Q: The target is the acetolactate synthase small subunit from Kytococcus: MKRHALSVTAENHPGVLTKVCGLFATRDANIQYLAAAPTLQKGVSHMTIVVRANDQFDVEDLITHVEQVPHVVAVEAIDDVDAVATELQTTADRAPRTVGSLTQRAF

The starting binder is a nanobody, numbered sequentially: QVQLVESGGGLVQAGDSLRLSCAASGRTDSIYDMGWFRQAPGKERERVASIFLLVGLIDYADSVKGRFTISRDNAKRTLYLQMNTLKPEDTAVYYCAALDHAHDLYWGQGTQVTVSS

The two are predicted to dock like this:
Amino acid sequence: MKRHALSVTAENHPGVLTKVCGLFATRDANIQYLAAAPTLQKGVSHMTIVVRANDQFDVEDLITHVEQVPHVVAVEAIDDVDAVATELQTTADRAPRTVGSLTQRAF
Amino acid sequence: QVQLVESGGGLVQAGDSLRLSCAASGRTDSIYDMGWFRQAPGKERERVASIFLLVGLIDYADSVKGRFTISRDNAKRTLYLQMNTLKPEDTAVYYCAALDHAHDLYWGQGTQVTVSS
Repeated sequence: MKRHALSVTAENHPGVLTKVCGLFATRDANIQYLAAAPTLQKGVSHMTIVVRANDQFDVEDLITHVEQVPHVVAVEAIDDVDAVATELQTTADRAPRTVGSLTQRAF
Repeated sequence: QVQLVESGGGLVQAGDSLRLSCAASGRTDSIYDMGWFRQAPGKERERVASIFLLVGLIDYADSVKGRFTISRDNAKRTLYLQMNTLKPEDTAVYYCAALDHAHDLYWGQGTQVTVSS
């Protein structure tokens, strides 16, 4: 099993995340991390997705299909999967929770 | 993990131009979105311009369209803001901002721009 990481930028619209995640499921790719957050552009969100898949998984084919989902602006494979997974895990472990001051965990 | 340092601010007259720079250092390979914000005294910080680094998709606040241009130097991890036809209402502290793939938001220290009549 290998890990792959994708960076997906999309306009905010109901159902976009569902369609993107469904493309992973139809390719037998198991999502290990999913983080979604607003970007610096209003109405545009970003998703970082880390998946585990078998050796027959074709990440370029997945990218092509994700790019075709309505409202998706950009898709890129993230080269250093271990670095981004570690960063996502580290952010999740450090995130405090406080009432009246919003602090968020990754995933 | 990421440090952002702005430069290029100063005092100018209305109609003048300035170019701001934002140098990014540290773990910059995970940055996907950068932008310029500004905050005038007594006002909320507002977005001025932003760019998605992969596709180069750029967005501007209406108040600066046609006057300001965001750009970057890929090799040096430097973001620029060319500000033309400056107006007194452009007076603010200008901040560089960046988002990484873990969705951590980084800010620079800011650079003062003052536009006199």

A: All structures and binding effects here are predicted rather than measured, and could be mistaken.

Q: The first trial changes the binder's Leu54 to Ala in CDR2 and Asp104 to Pro in CDR3. Is this version a better binder?

A: No, it is predicted to be far poorer. Leu54 packs against target Glu76, and Asp104 hydrogen-bonds to target Thr91, though near the like-charged Glu87. The variant has no reliable pose. Lost packing or a proline-constrained loop could be responsible, and the starting design remains the parent.

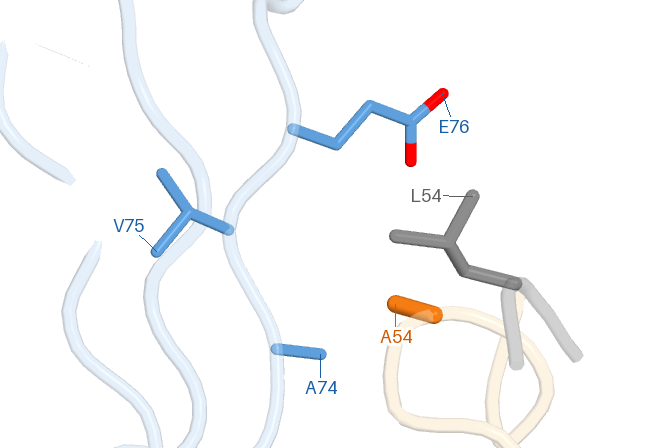
Leu54 to Ala, overlaid on the parent's pose near target Ala74, Val75 and Glu76, with the old side chain gray, the new orange and the target's residues blue. Each close-up shows one of several predicted models, with close polar atoms joined by dashes; a bond that most other predictions lack is treated as absent in the text.

Q: Would Ala102 to Thr, in CDR3, make the binder better?

A: Probably not; it looks worse. Alanine rests on target Glu87, and threonine also reaches Leu88, while the binder's Asp100 no longer lies near Glu87. These seemingly favorable changes don't explain the decline. The mutation is dropped.

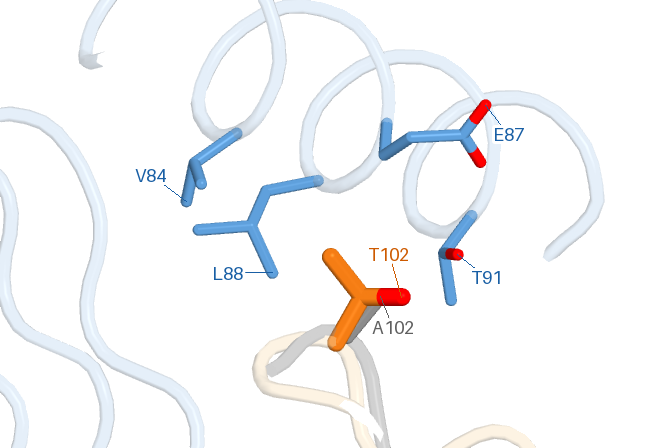
Ala102 to Thr beside target Val84, Glu87, Leu88 and Thr91.

Q: Is Phe52 to Leu, in CDR2, expected to increase affinity?

A: Yes, an increase is expected. Phenylalanine touches target Thr9, Thr39, Gln41 and Val44; leucine keeps only Thr39 and Gln41. Elsewhere, the binder's Asp104 gains a salt bridge to target Arg94. A smaller, still hydrophobic side chain may let the binder settle more comfortably. This becomes the parent.

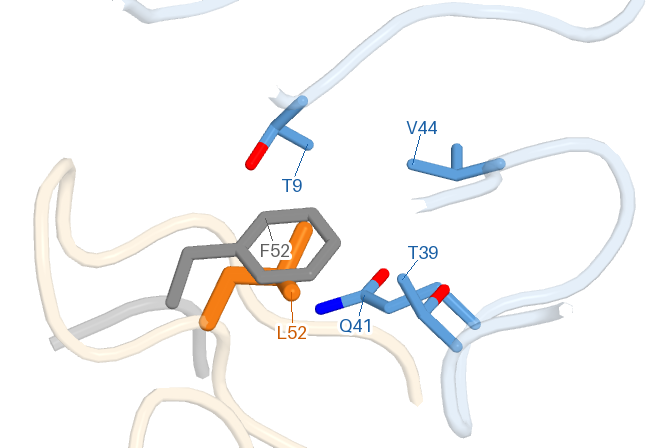
Phe52 to Leu among target Thr9, Thr39, Gln41 and Val44.

Q: Is His103 to Tyr, in CDR3, harmful or helpful to the complex?

A: Very harmful, by prediction. Histidine lies on target Ala35, Ala36 and Ala37 and hydrogen-bonds to His46. Tyrosine keeps these contacts and adds hydrogen bonds to target Thr48 and the nearby backbone. The extra contacts don't account for the loss, though the larger ring may fit poorly against these strands. His103 stays.

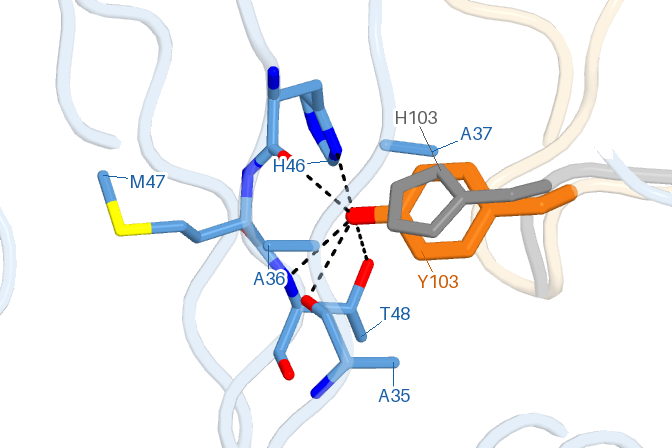
His103 to Tyr against target Ala35 to Ala37 and His46 to Thr48.

Q: With Arg27 to Lys in CDR1, is the binder better than the parent?

A: No, they are predicted to be on par. Arginine forms a salt bridge with target Glu87, which lysine only grazes, so that bridge seems to contribute little. Arg27 is retained.

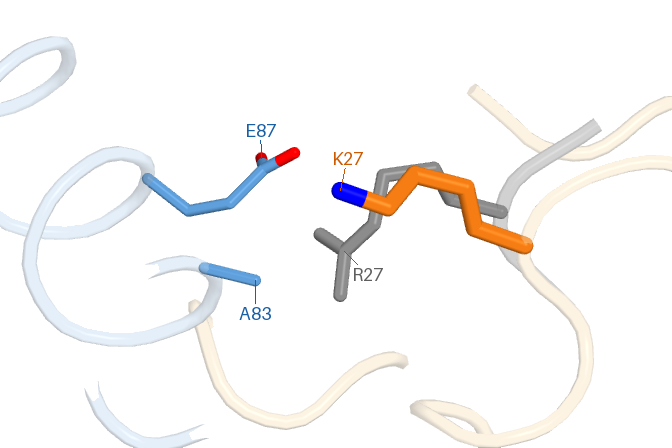
Arg27 to Lys near target Ala83 and Glu87.

Q: Would Tyr32 to Asp with Gly35 to Asp, both in CDR1, improve the binder?

A: Probably not; it looks much worse. In the parent, Tyr32 packs against target His46, and Gly35 just brushes Leu40. The variant cannot be placed with confidence. Losing the ring or putting a charge beside a hydrophobic leucine could each be costly. Neither mutation is kept.

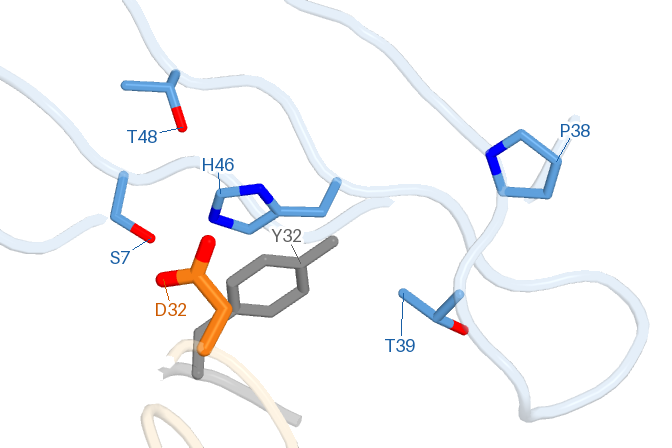
Tyr32 to Asp near target Pro38, Thr39 and His46.

Q: Should affinity rise with Asp33 to Ala in CDR1 and Leu57 to Ala in CDR2?

A: No; a large decrease is expected. Asp33 packs against target Leu40 and hydrogen-bonds to its backbone, while Leu57 makes a backbone hydrogen bond with target Gln41. No dependable pose emerges for the variant. The pair may loosen the grip on this target loop, though their separate effects are unknown. The parent stands.

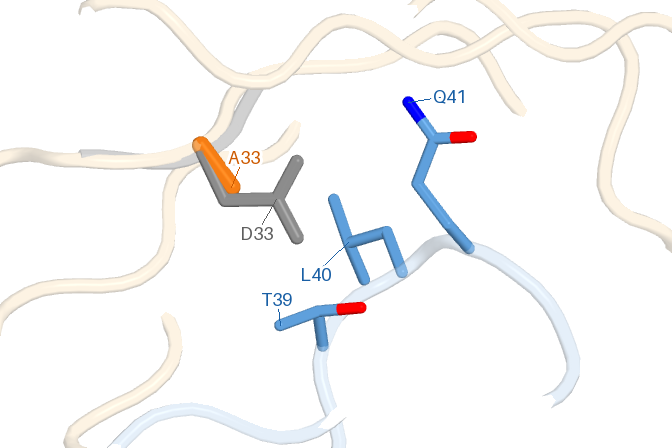
Asp33 to Ala, overlaid on the parent's pose beside target Thr39, Leu40 and Gln41.

Q: Does His103 to Phe help or harm the complex?

A: It is predicted to harm it. Phenylalanine covers the same target alanines plus His46, Met47 and Thr48, but cannot hydrogen-bond to His46. The binder's Arg47 also comes near the like-charged target Lys42. Tyrosine kept the hydrogen bond and still fared badly, so histidine's compact size probably matters too. His103 remains.

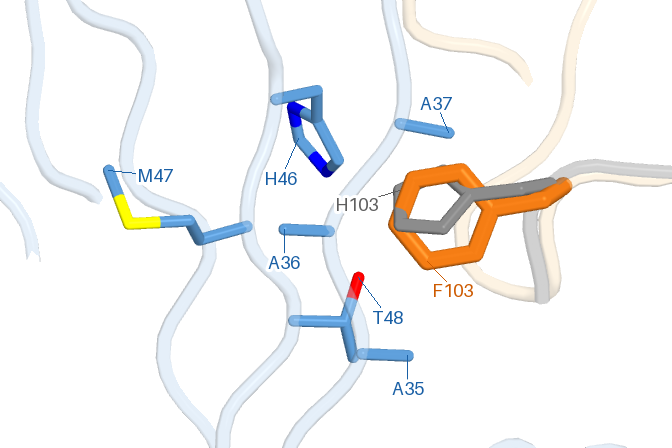
His103 to Phe against target Ala35 to Ala37 and His46 to Thr48.

Q: Do Leu52 to Thr and, in CDR3, His101 to Val give a better binder?

A: No, the prediction is about level with the parent. Thr52 keeps target Gln41 but loses Thr39. Val101 preserves histidine's packing on target Ile78 and Val84 and the backbone hydrogen bond to Thr48, suggesting these contacts need no ring. Elsewhere, the binder's Asp33 and Ser50 gain hydrogen bonds to Gln41, while Leu57 loses its own and Asp104 loses its salt bridge. Gains and losses may cancel, and neither mutation carries forward.

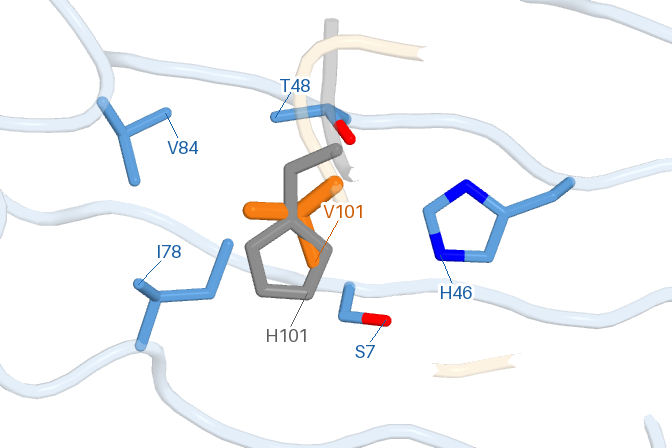
His101 to Val near target Thr48, Ile78 and Val84.

Q: Would Ile51 to Thr, in CDR2, be an improvement?

A: Probably not; it looks unchanged. Either residue makes only marginal contact with target Gln41, so this side chain seems to matter little there. The binder's Val55 gains packing on target Ala74 without evident benefit. Ile51 stays.

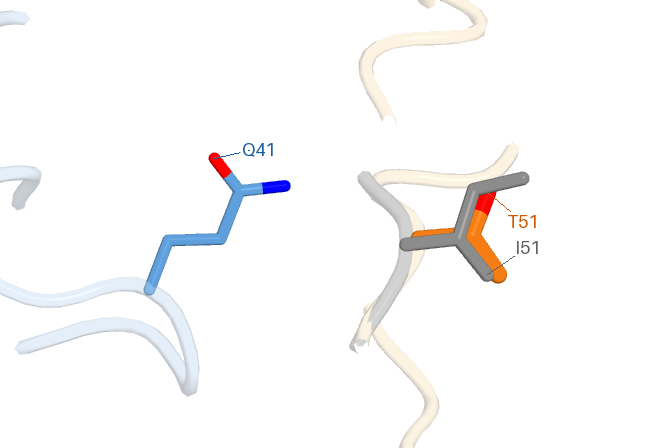
Ile51 to Thr beside target Gln41.

Q: Is Asp33 to Asn, together with Ala102 to Thr, expected to increase affinity?

A: Yes, it is expected to rise. Asn33 keeps aspartate's contacts with target Leu40 and adds a hydrogen bond to Gln41, as do the binder's Ser50 and the backbone of Ile51. Thr102 extends alanine's packing from target Glu87 and Leu88 to Val84. The binder's Asp100 moves clear of Glu87, although Asp104 loses its salt bridge. Thr102 alone was unfavorable in the starting design, which points tentatively to Asn33. Both mutations enter the new parent.

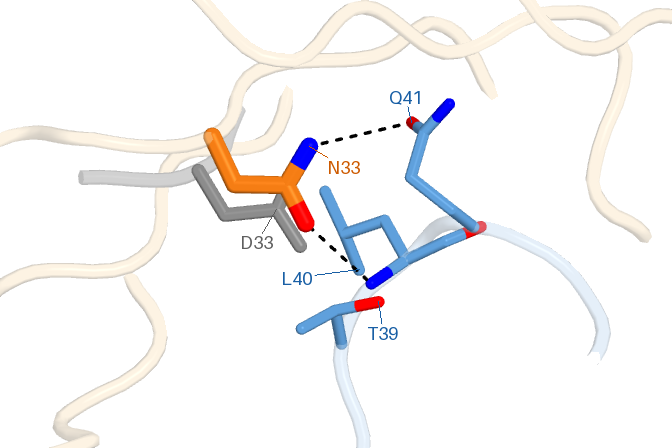
Asp33 to Asn beside target Thr39, Leu40 and Gln41.

Q: Are Val55 to Ile in CDR2 and Leu105 to Ile in CDR3 harmful or helpful?

A: Harmful together, according to the prediction. Val55 skims target Val73 and Ala74, whereas isoleucine packs against Val73. Position 105 hardly meets target Leu40 either way. These small shifts leave the decline unexplained, and both mutations are discarded.

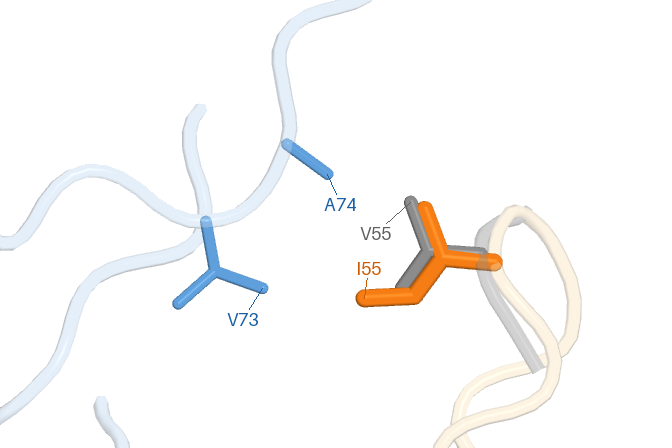
Val55 to Ile near target Val73 and Ala74.

Q: Does changing Asn33 back to Asp make a better binder?

A: No, a poorer one is predicted. Both residues contact target Leu40 and Gln41 in the same ways, but with aspartate the binder's Ile51 and Leu57 lose their backbone hydrogen bonds to Gln41. This trial isolates position 33: a neutral amide is favored, perhaps because a charge is costly to bury beside Leu40. Asn33 stays.

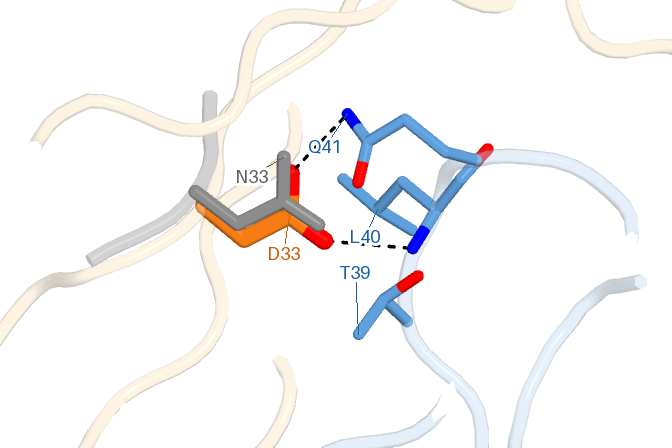
Asn33 to Asp beside target Thr39, Leu40 and Gln41.

Q: Would Tyr32 to Ser make the binder better?

A: Probably not; it looks far worse. Tyrosine packs against target Thr39 and His46, while serine scarcely reaches His46. The binder's Leu99 also loses target Leu40, and Asp59 loses its hydrogen bond to the backbone of target Lys42. The ring appears to brace the wider interface, consistent with the earlier Asp32 variant. Tyr32 is kept.

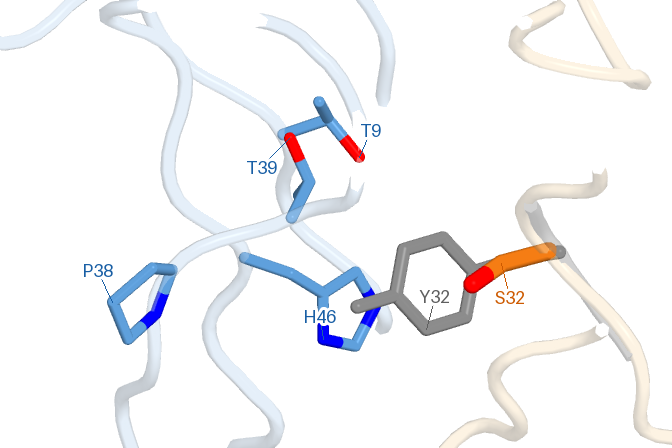
Tyr32 to Ser near target Thr9, Pro38, Thr39 and His46.

Q: Is higher affinity expected from Ala97 to Trp with His103 to Ser, both in CDR3?

A: No; a steep drop is expected. Ala97 lightly touches target Leu40, and His103 lies across the target's alanine stretch and His46. The variant's pose is too uncertain to read. Tryptophan may crowd Leu40, or serine may leave histidine's site unfilled. The parent is unchanged.

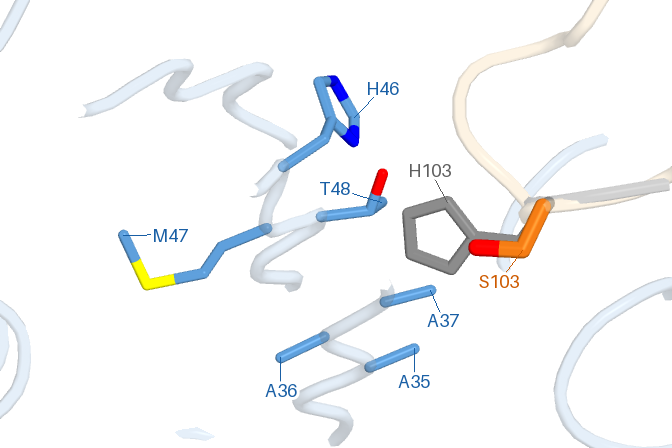
His103 to Ser, overlaid on the parent's pose near target Ala35 to Ala37 and His46.

Q: Do Leu52 to Pro and Leu54 to Ile help or harm the complex?

A: They are predicted to harm it severely. In the parent, Leu52 packs against target Thr9 and Gln41, and Leu54 against Glu76. The variant finds no convincing pose. Proline could distort CDR2, or isoleucine's branching could spoil the fit. Neither is adopted.

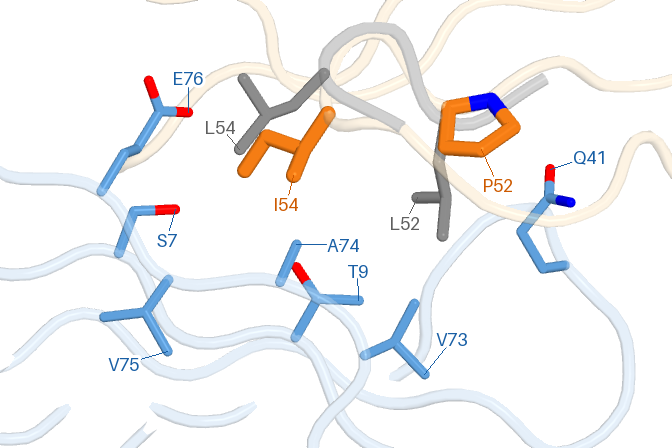
Leu52 to Pro and Leu54 to Ile, overlaid on the parent's pose near target Thr9, Gln41 and Glu76.

Q: Which design is best overall?

A: The one carrying Asp33 to Asn, Phe52 to Leu and Ala102 to Thr. It has a confidently modelled interface and is predicted to bind far better than the start: QVQLVESGGGLVQAGDSLRLSCAASGRTDSIYNMGWFRQAPGKERERVASILLLVGLIDYADSVKGRFTISRDNAKRTLYLQMNTLKPEDTAVYYCAALDHTHDLYWGQGTQVTVSS

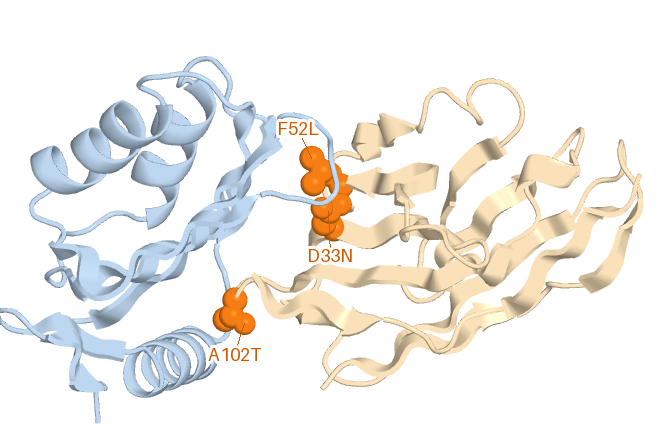
The final complex, with the target pale blue, the binder pale orange and the side chains that differ from the start as orange spheres.

Q: What does this target want from a binder?

A: The predictions favor a close grip on the target loop from Thr39 to Lys42. The binder's Asn33, Phe37, Ser50 and Leu99 surround Leu40, while Asn33, Ser50, Ile51 and Leu57 hydrogen-bond to Gln41. Position 33 does better with a neutral amide than an acid, and position 52 with leucine than phenylalanine.

On the target's strands, the predictions favor a large ring at binder position 32, against Thr39 and His46, and a compact, hydrogen-bonding histidine at 103, over Ala35 to Ala37. Thr102 meets the target helix at Val84, Glu87 and Leu88, but has no demonstrated benefit of its own. Positions 27 and 51 look more tolerant.

The predictions argue against shrinking Tyr32 or enlarging His103. Both prolines and both replacements of Leu54 also fare badly, though only in paired mutations. Extra contacts alone are no sign of a better design.